Scientist: The target is the DUF1307 domain-containing protein from Klebsiella oxytoca: MRSTARLKPLFVALFLCASLASCDKNEDKTFVQKIAESDAPEQHQTFTNNLNGVDVKITYYYKGDVVLRQTAENTLPYDVLAAKNKEHARMIIEQIAGAYRETEGVSDVIEYFDDRASEHMTIDFSKAKISELCKLPGINITDCSGKYLSMARSERLILKDGFKAVE

The starting binder is a nanobody, numbered sequentially along its chain: QVQLVETGGGLVQPGGSLRLSCTASGYPISSAPMNWVRQAPGKGLEWLSGITAREGKTYYVDSVKGRFTISRDNAKNTLYLQMNSLQPDDTAVYFCARLDLGPYGPLSDYWGQGTQVTVSS

Predicted complex (target, then binder):
């Protein structure tokens, strides 16, 4: 549930901007950007699973119920990819690592070892648009018209999917 | 809903050619990487070829490079695999797949039902 408190500070800031030499820079910021800049403490929570031979580690970074960014740290053995070696694995992964990597606010960095790849993906919700993220395969977002990703809902969904919280 | 339907398989003699088609519905085929994967009798899945989103860069494993050509027709929302110089060890069920590397690893969320290719004299 969203509060109307953000509207009060923005309204007051607009009047203050009119009495100053420069405008309030917050006028163009998204809801997630405003929460990221607030004084609320940033928290994080990590969840792990093994999905068909891939070790998956998901971390949410949030303030209150608002997810600011999400990271994935995945260990991908080459035999899970049907790859015979590093060269084949690189070809396959670079082939399929496209839609997420090409989406604003998403980065995907992969390191290749002798028998596995290590993936680090970040979704920065201060830059990414939820409506665009919802077009991506495998994304677990249920409200594609919303302004932010809910931490409480994200936790319920990831636990339902068999992940374990790391304490 | 996303659906992928493969067609064009069949029986051919060694040295023959086939063109496989994969028609997508529920999304523009150019908006995600598309792939061809096969499964020979008694074997695991083998990734063969892919085409990247938007730019359309193509990739092949060595065993099919020069013989197979992946392409797409965005107006028909269809992915193709032209297979030439077919040999008995190309016998397999051929699948098209929308694969991507997401926060949960390289799991495909969409596969076709597959089409049988048999190369036999």
């Amino acid at each position: 549930m969203r509060s109307t408190a953000r509207l009060k500070p923005l309204f007051v800031a607009l009047f203050l901007c009119a009495s100053l030499a420069s405008c309030d820079k917050n006028e163009d910021k998204t809801f997630v950007q405003k929460i990221a800049e607030s004084d609320a403490p940033e928290q994080h929570q990590t969840f792990t699973n093994n999905l068909n031979g891939v070790d998956v580690k998901i971390t949410y970074y949030y303030k209150g119920d608002v997810v600011l960014r999400q990271t994935a740290e995945n260990t991908l053995p080459y035999d899970v990819l049907a790859a015979k070696n590093k060269e084949h694995a690189r070809m396959i992964i670079e082939q399929i690592a496209g839609a997420y990597r090409e989406t604003e606010g998403v980065s995907d960095v992969i390191e290749y070892f002798d028998d596995r790849a290590s993936e680090h993906m970040t979704i920065d919700f201060s830059k990414a648009k939820i409506s665009e993220l919802c077009k991506l395969p495998g994304i677990n977002i249920t409200d594609c018209s919303g302004k932010y990703l809910s931490m409480a809902r994200s936790e319920r969904l990831i636990l339902k999917d068999g992940f374990k919280a790391v304490e | 809903q996303v659906q992928l339907v493969e067609t064009g398989g069949g029986l051919v003699q060694p040295g023959g050619s086939l063109r496989l088609s994969c028609t997508a519905s529920g999304y523009p085929i150019s908006s995600a990487p598309m792939n061809w994967v096969r499964q020979a009798p008694g074997k695991g899945l083998e990734w063969l070829s892919g085409i990247t989103a938007r730019e359309g860069k193509t990739y092949y494993v060595d065993s099919v490079k020069g013989r197979f050509t992946i392409s797409r027709d965005n107006a028909k929302n269809t992915l193709y695999l032209q297979m030439n110089s077919l040999q008995p060890d190309d016998t397999a069920v051929y699948f098209c797949a929308r694969l991507d590397l997401g926060p949960y690893g390289p799991l495909s969320d969409y596969w076709g039902q597959g089409t049988q290719v048999t190369v036999s004299s």

Colleague: The structures and binding effects here are model predictions, and experiments might show something different.

Scientist: The first design is Ser30Asp + Leu101Val. Binder Ser30, in CDR1, has no stable contact, while Leu101, in CDR3, rests against target Ala97, Ile110 and Glu119. Is binding diminished?

Colleague: No, it is predicted to be enhanced, and this becomes the parent. The binder shifts, with Val101 meeting target Ile96, Tyr100 and Pro137 and forming a backbone hydrogen bond with Gly138. Binder Asn35 and Trp47 gain hydrogen bonds to target Gln95 and Ala82, respectively, though some other contacts go. Asp30 remains unengaged. The shorter valine may seat the loop better, but neither change is tested alone.

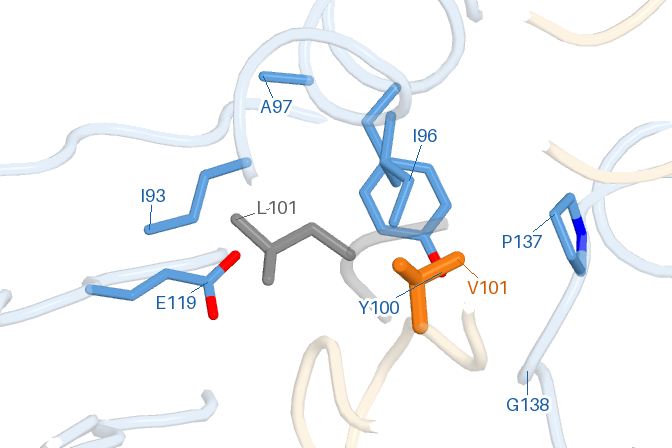
Leu101Val, with the old side chain gray, the new one orange, and target residues including Ile96, Tyr100 and Gly138 blue. Throughout, dashed lines are the polar contacts of just the one model drawn; a bond that most other predictions lack is treated as absent in the text.

Scientist: Binder Tyr59, in CDR2, lies against target Met91 and Gln95. Tell me plainly whether Tyr59Ile helps or harms binding.

Colleague: It harms predicted binding severely. The variant cannot be placed reliably on the target. A short, branched side chain probably cannot replace the broad ring against this helix.

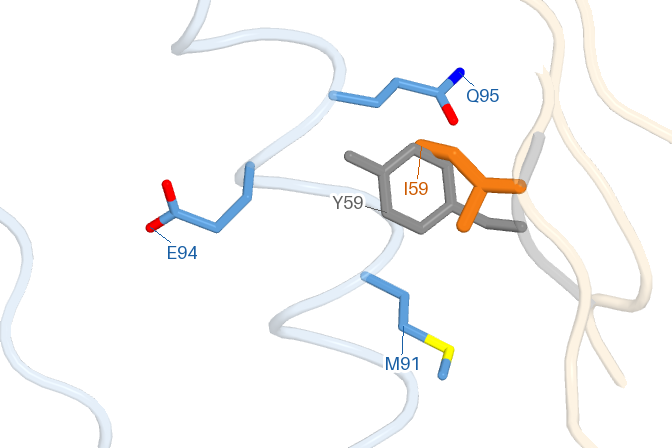
Tyr59Ile beside target Met91, Glu94 and Gln95.

Scientist: Gly102, in CDR3, just grazes target Asn74, Tyr100 and Gly138. Predict the direction in which Gly102Ile shifts affinity.

Colleague: Downward; affinity likely drops sharply. No dependable binding arrangement emerges. The loop may need glycine's small size or its unusual backbone freedom.

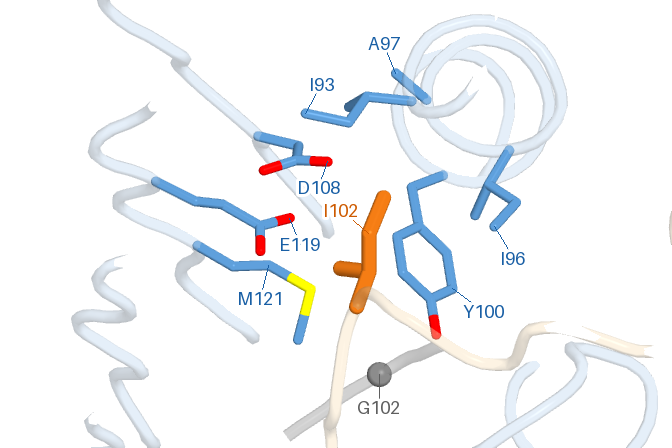
Gly102Ile laid onto the parent's pose, near target Ile96, Tyr100 and Met121.

Scientist: Arg54, in CDR2, has no lasting contact with the target. Is Arg54Glu a neutral change for binding?

Colleague: Yes, about neutral in the prediction, so the parent stays. Glu54 also finds no partner, which may explain why reversing the charge matters little, although binder Pro33 loses touch with target Ile96.

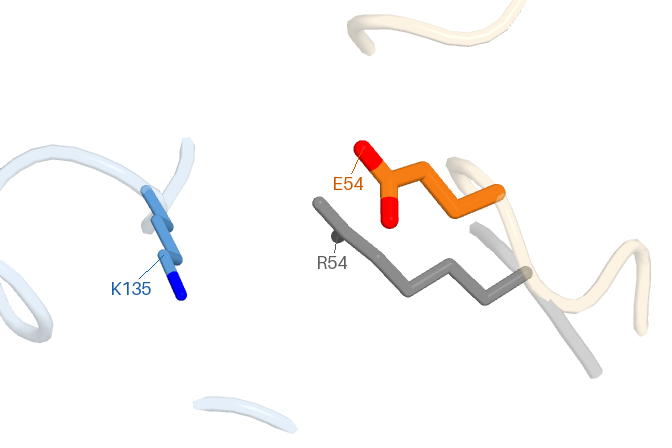
Arg54Glu with target Lys135.

Scientist: Pro103, in CDR3, sits against target Ile139. How would binding shift if the binder took on Pro103Arg?

Colleague: It is predicted to strengthen, and this design becomes the parent. Arg103 lies against target Tyr100 and forms salt bridges with Asp108 and Glu119. Its long, positive side chain plausibly exploits acidic groups that proline cannot pair with.

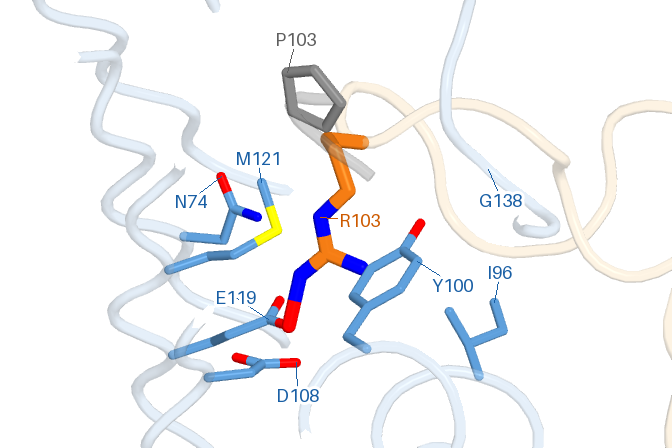
Pro103Arg among target Tyr100, Asp108 and Glu119.

Scientist: Next is Tyr104Ile + Ser108Ile, both in CDR3. Tyr104 nestles among target Leu51, Val56, Ile58 and Phe163, while binder Ser108 has no regular partner. Is binding diminished?

Colleague: No, predicted binding is about the same, and neither change is kept. The binder moves, so Ile104 meets target Ala72 and Met121 and bonds to the Gly138 backbone. Binder Ile108 reaches target Leu81, and binder Leu107 gains target Leu51 and Val54. The new hydrophobic contacts may offset losing the ring.

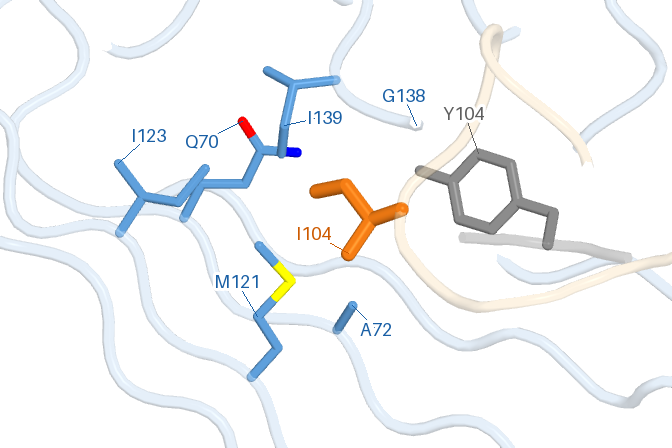
Tyr104Ile near target Ala72, Met121 and Gly138, with the parent laid onto the new pose.

Scientist: In the parent, Val101 touches target Gly138, and binder Tyr104 occupies that hydrophobic patch. Is Val101Ser + Tyr104Phe neutral?

Colleague: No, it is predicted to be detrimental. The pose shifts, Ser101 holds no stable contact, and Phe104 moves to a target surface including Gln70, Ala72, Met121 and Ile123. Losing valine's packing or tyrosine's hydroxyl could be responsible; this pair cannot separate them.

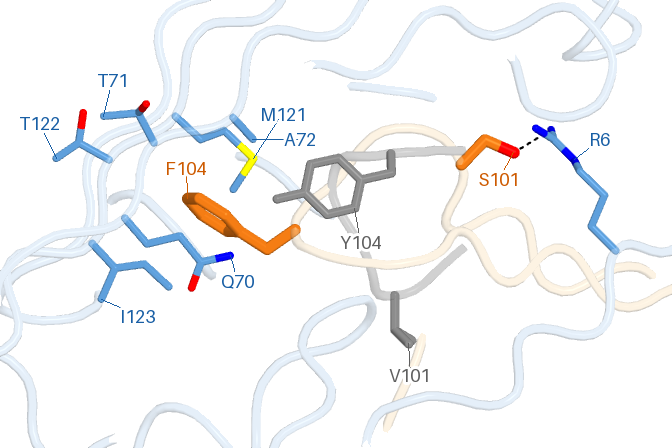
Val101Ser + Tyr104Phe near target Gln70, Ala72 and Met121, with the parent laid onto the new pose.

Scientist: Pro33, in CDR1, leans on target Gln95. Does Pro33Leu help or harm?

Colleague: It does great harm to predicted binding. Leu33 touches target Met91, Ile92 and Gln95, but the binder docks differently. The parent's arrangement may depend on a compact, rigid residue here, so extra contacts need not mean a better fit.

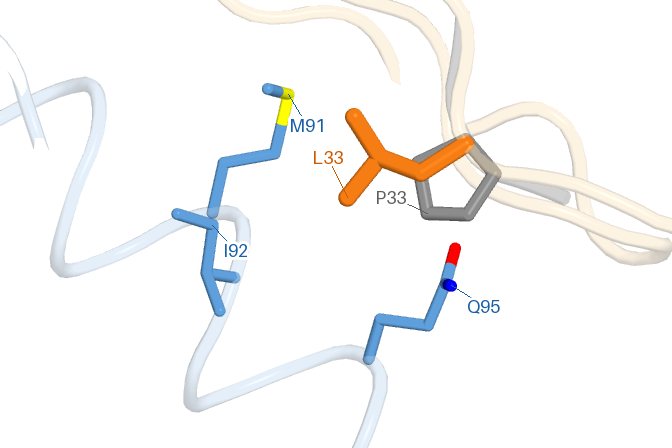
Pro33Leu by target Met91, Ile92 and Gln95, with the parent laid onto the new pose.

Scientist: Pro106, in CDR3, only brushes target Ile96. Which way does Pro106Tyr move affinity?

Colleague: Neither way; predicted affinity is about unchanged, and proline stays. Tyr106 contacts target Leu76, Ile93 and Ile96 and hydrogen-bonds to Glu119. There seems to be room for a ring, but the contacts don't explain why it brings no gain.

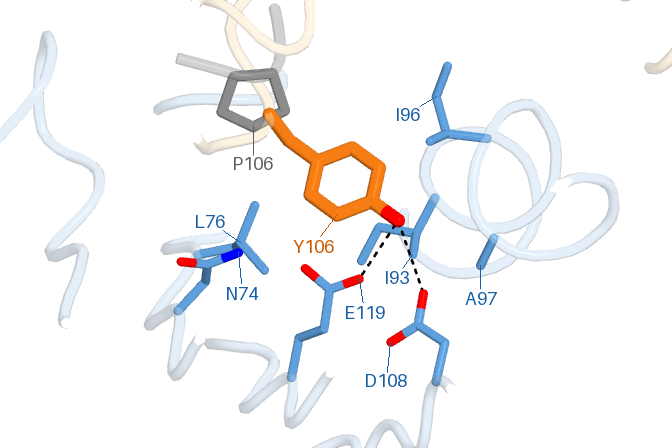
Pro106Tyr among target Leu76, Ile93, Ile96 and Glu119.

Scientist: Back to binder Tyr104, against target Leu51, Val56, Ile58 and Phe163. How would binding shift with Tyr104Arg?

Colleague: It is expected to weaken greatly. Arg104 lies against target Tyr100 and Met121 instead, and in the shifted pose binder Leu99 loses target Gln95 and Ile96. A charged group probably suits the original hydrophobic patch poorly.

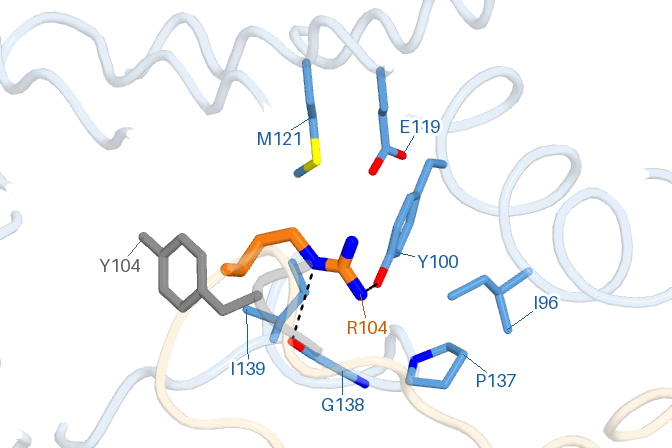
Tyr104Arg near target Tyr100 and Met121, with the parent laid onto the new pose.

Scientist: Thr52, in CDR2, contacts target Gln95. Is binding diminished in the Thr52Ile variant?

Colleague: Yes, heavily, according to the prediction. Ile52 touches target Met91 as well as Gln95, but the binder adopts a different pose. A small polar side chain may fit beside that glutamine better than a larger, oily one.

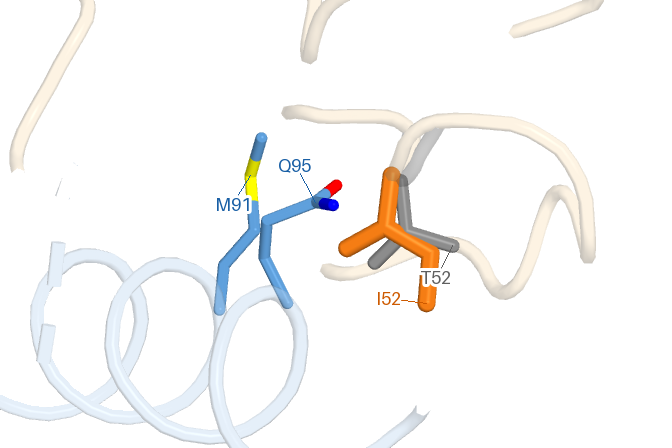
Thr52Ile by target Met91 and Gln95, with the parent laid onto the new pose.

Scientist: Binder Val101 rests on target Gly138. Is Val101Tyr neutral as far as binding goes?

Colleague: Yes, it is modelled as roughly neutral, so valine remains. Tyr101 contacts target Ile96, Tyr100 and Gly138 and hydrogen-bonds to Glu119. The position apparently accepts a large side chain, so small size alone is unlikely to be what it needs.

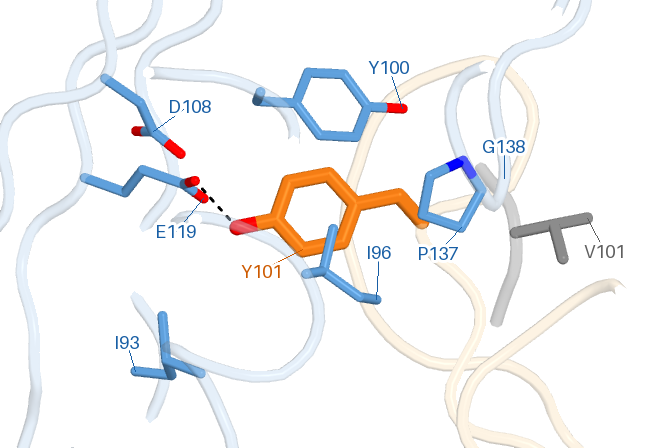
Val101Tyr among target Ile96, Tyr100, Glu119 and Gly138.

Scientist: Ser31, in CDR1, makes glancing contact with target Pro137. Predict the direction of affinity with Ser31Thr.

Colleague: Neither direction; expected affinity is much the same, and the parent stands. Thr31 still only skims target Pro137, which binder Pro33 now also contacts. A conservative change at the rim probably matters little.

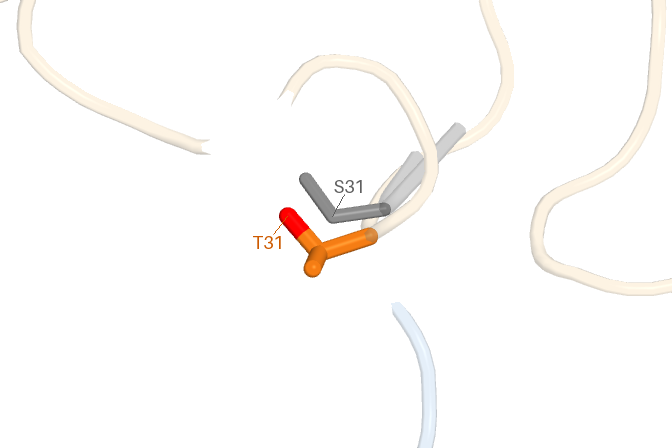
Ser31Thr, with no target residue close enough to be drawn.

Scientist: Gly50, in CDR2, lightly touches target Gln95. What would happen to binding with Gly50His?

Colleague: It is predicted to weaken drastically, with no trustworthy placement of the binder. Histidine may crowd the space where several binder residues gather around target Gln95.

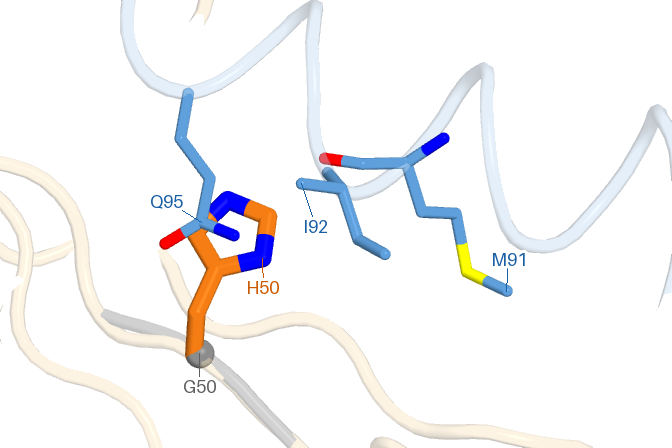
Gly50His laid onto the parent's pose, beside target Met91, Ile92 and Gln95.

Scientist: In CDR3, Leu99 presses on target Gln95 and Ile96, while binder Asp109 scarcely reaches target Asn52. Is binding diminished with Leu99Ile + Asp109Glu?

Colleague: Yes, predicted binding is greatly diminished. The binder shifts and gains contacts elsewhere, but Ile99 only grazes target Ile96, and Glu109 hardly meets target Val80. Losing leucine's fit against the helix is a plausible cause, though neither change is isolated.

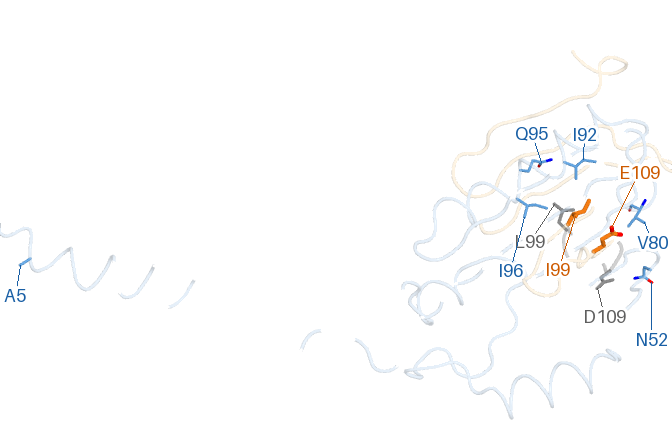
Leu99Ile + Asp109Glu with target Asn52, Val80, Gln95 and Ile96.

Scientist: Now Tyr104Phe alone, removing just the hydroxyl from the ring beside target Ile58 and Phe163. Plainly, does it help or harm?

Colleague: It harms predicted binding. Phe104 again relocates toward target Ala72, Met121 and Ile123, and binder Leu99 loses target Gln95 and Ile96. The hydroxyl may help set the ring's position, although the parent's contacts don't show how. Every replacement tried here leaves the original patch.

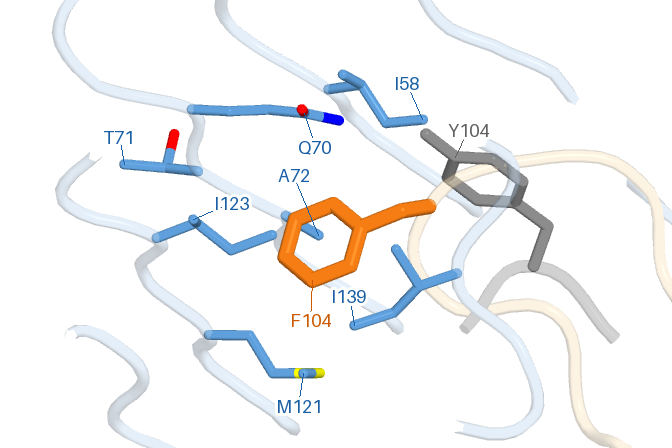
Tyr104Phe with target Ile58, Ala72, Met121 and Ile123, with the parent laid onto the new pose.

Scientist: Binder Asp109 has only its faint contact with target Asn52. Tell me whether Asp109Phe helps or harms.

Colleague: It helps predicted binding, and the change is kept. Phe109 settles against target Leu81. As the pose adjusts, binder Trp47 gains target His88, and binder Pro106 gains target Leu51. A ring probably suits this nonpolar spot better than a largely idle charge.

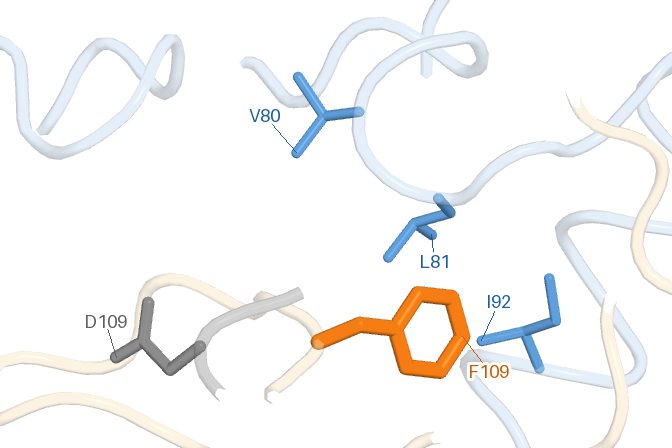
Asp109Phe near target Val80, Leu81 and Ile92, with the parent laid onto the new pose.

Scientist: Which design is best overall?

Colleague: Ser30Asp + Leu101Val + Pro103Arg + Asp109Phe, which has a confidently modelled interface and is predicted to bind far better than the start: QVQLVETGGGLVQPGGSLRLSCTASGYPIDSAPMNWVRQAPGKGLEWLSGITAREGKTYYVDSVKGRFTISRDNAKNTLYLQMNSLQPDDTAVYFCARLDVGRYGPLSFYWGQGTQVTVSS

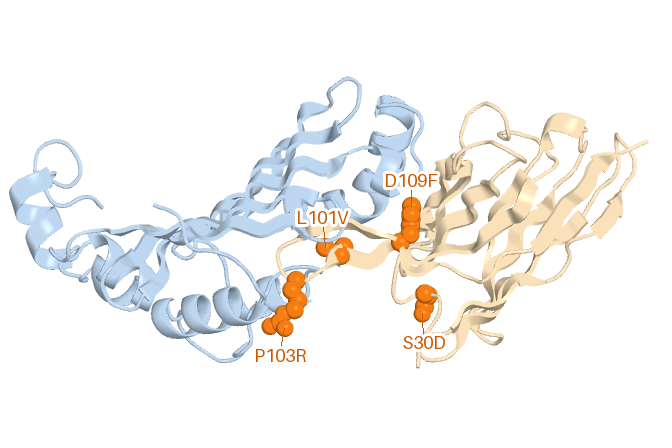
The whole final complex, with the target pale blue, the binder pale orange and side chains that differ from the start as orange spheres.

Scientist: What does this target want from a binder?

Colleague: The predictions favor a close fit around the target helix bearing Met91, Ile92, Gln95 and Ile96. On the binder, that means compact Pro33, Gly50 and Thr52, aromatic Tyr59 and probably Leu99. Binder Asn35 adds a hydrogen bond, while framework Trp47 adds packing and Glu46 a salt bridge to target Lys84, though these three are never varied.

In CDR3, they favor valine or tyrosine at 101, glycine at 102, arginine at 103, tyrosine at 104 and phenylalanine at 109, with Pro106 and Leu107 covering hydrophobic surface. Partners depend on the pose: in the final design, binder Arg103 forms its salt bridge with target Asp161, and binder Tyr104 hydrogen-bonds to target Asn140 and Asp161 while still touching Ile58 and Phe163.

The predictions disfavor added bulk at binder positions 33, 50, 52 and 102, losing the ring at 59, and phenylalanine or arginine at 104. Positions 31, 54 and 106 appear more forgiving, but additional contacts alone do not ensure stronger predicted binding.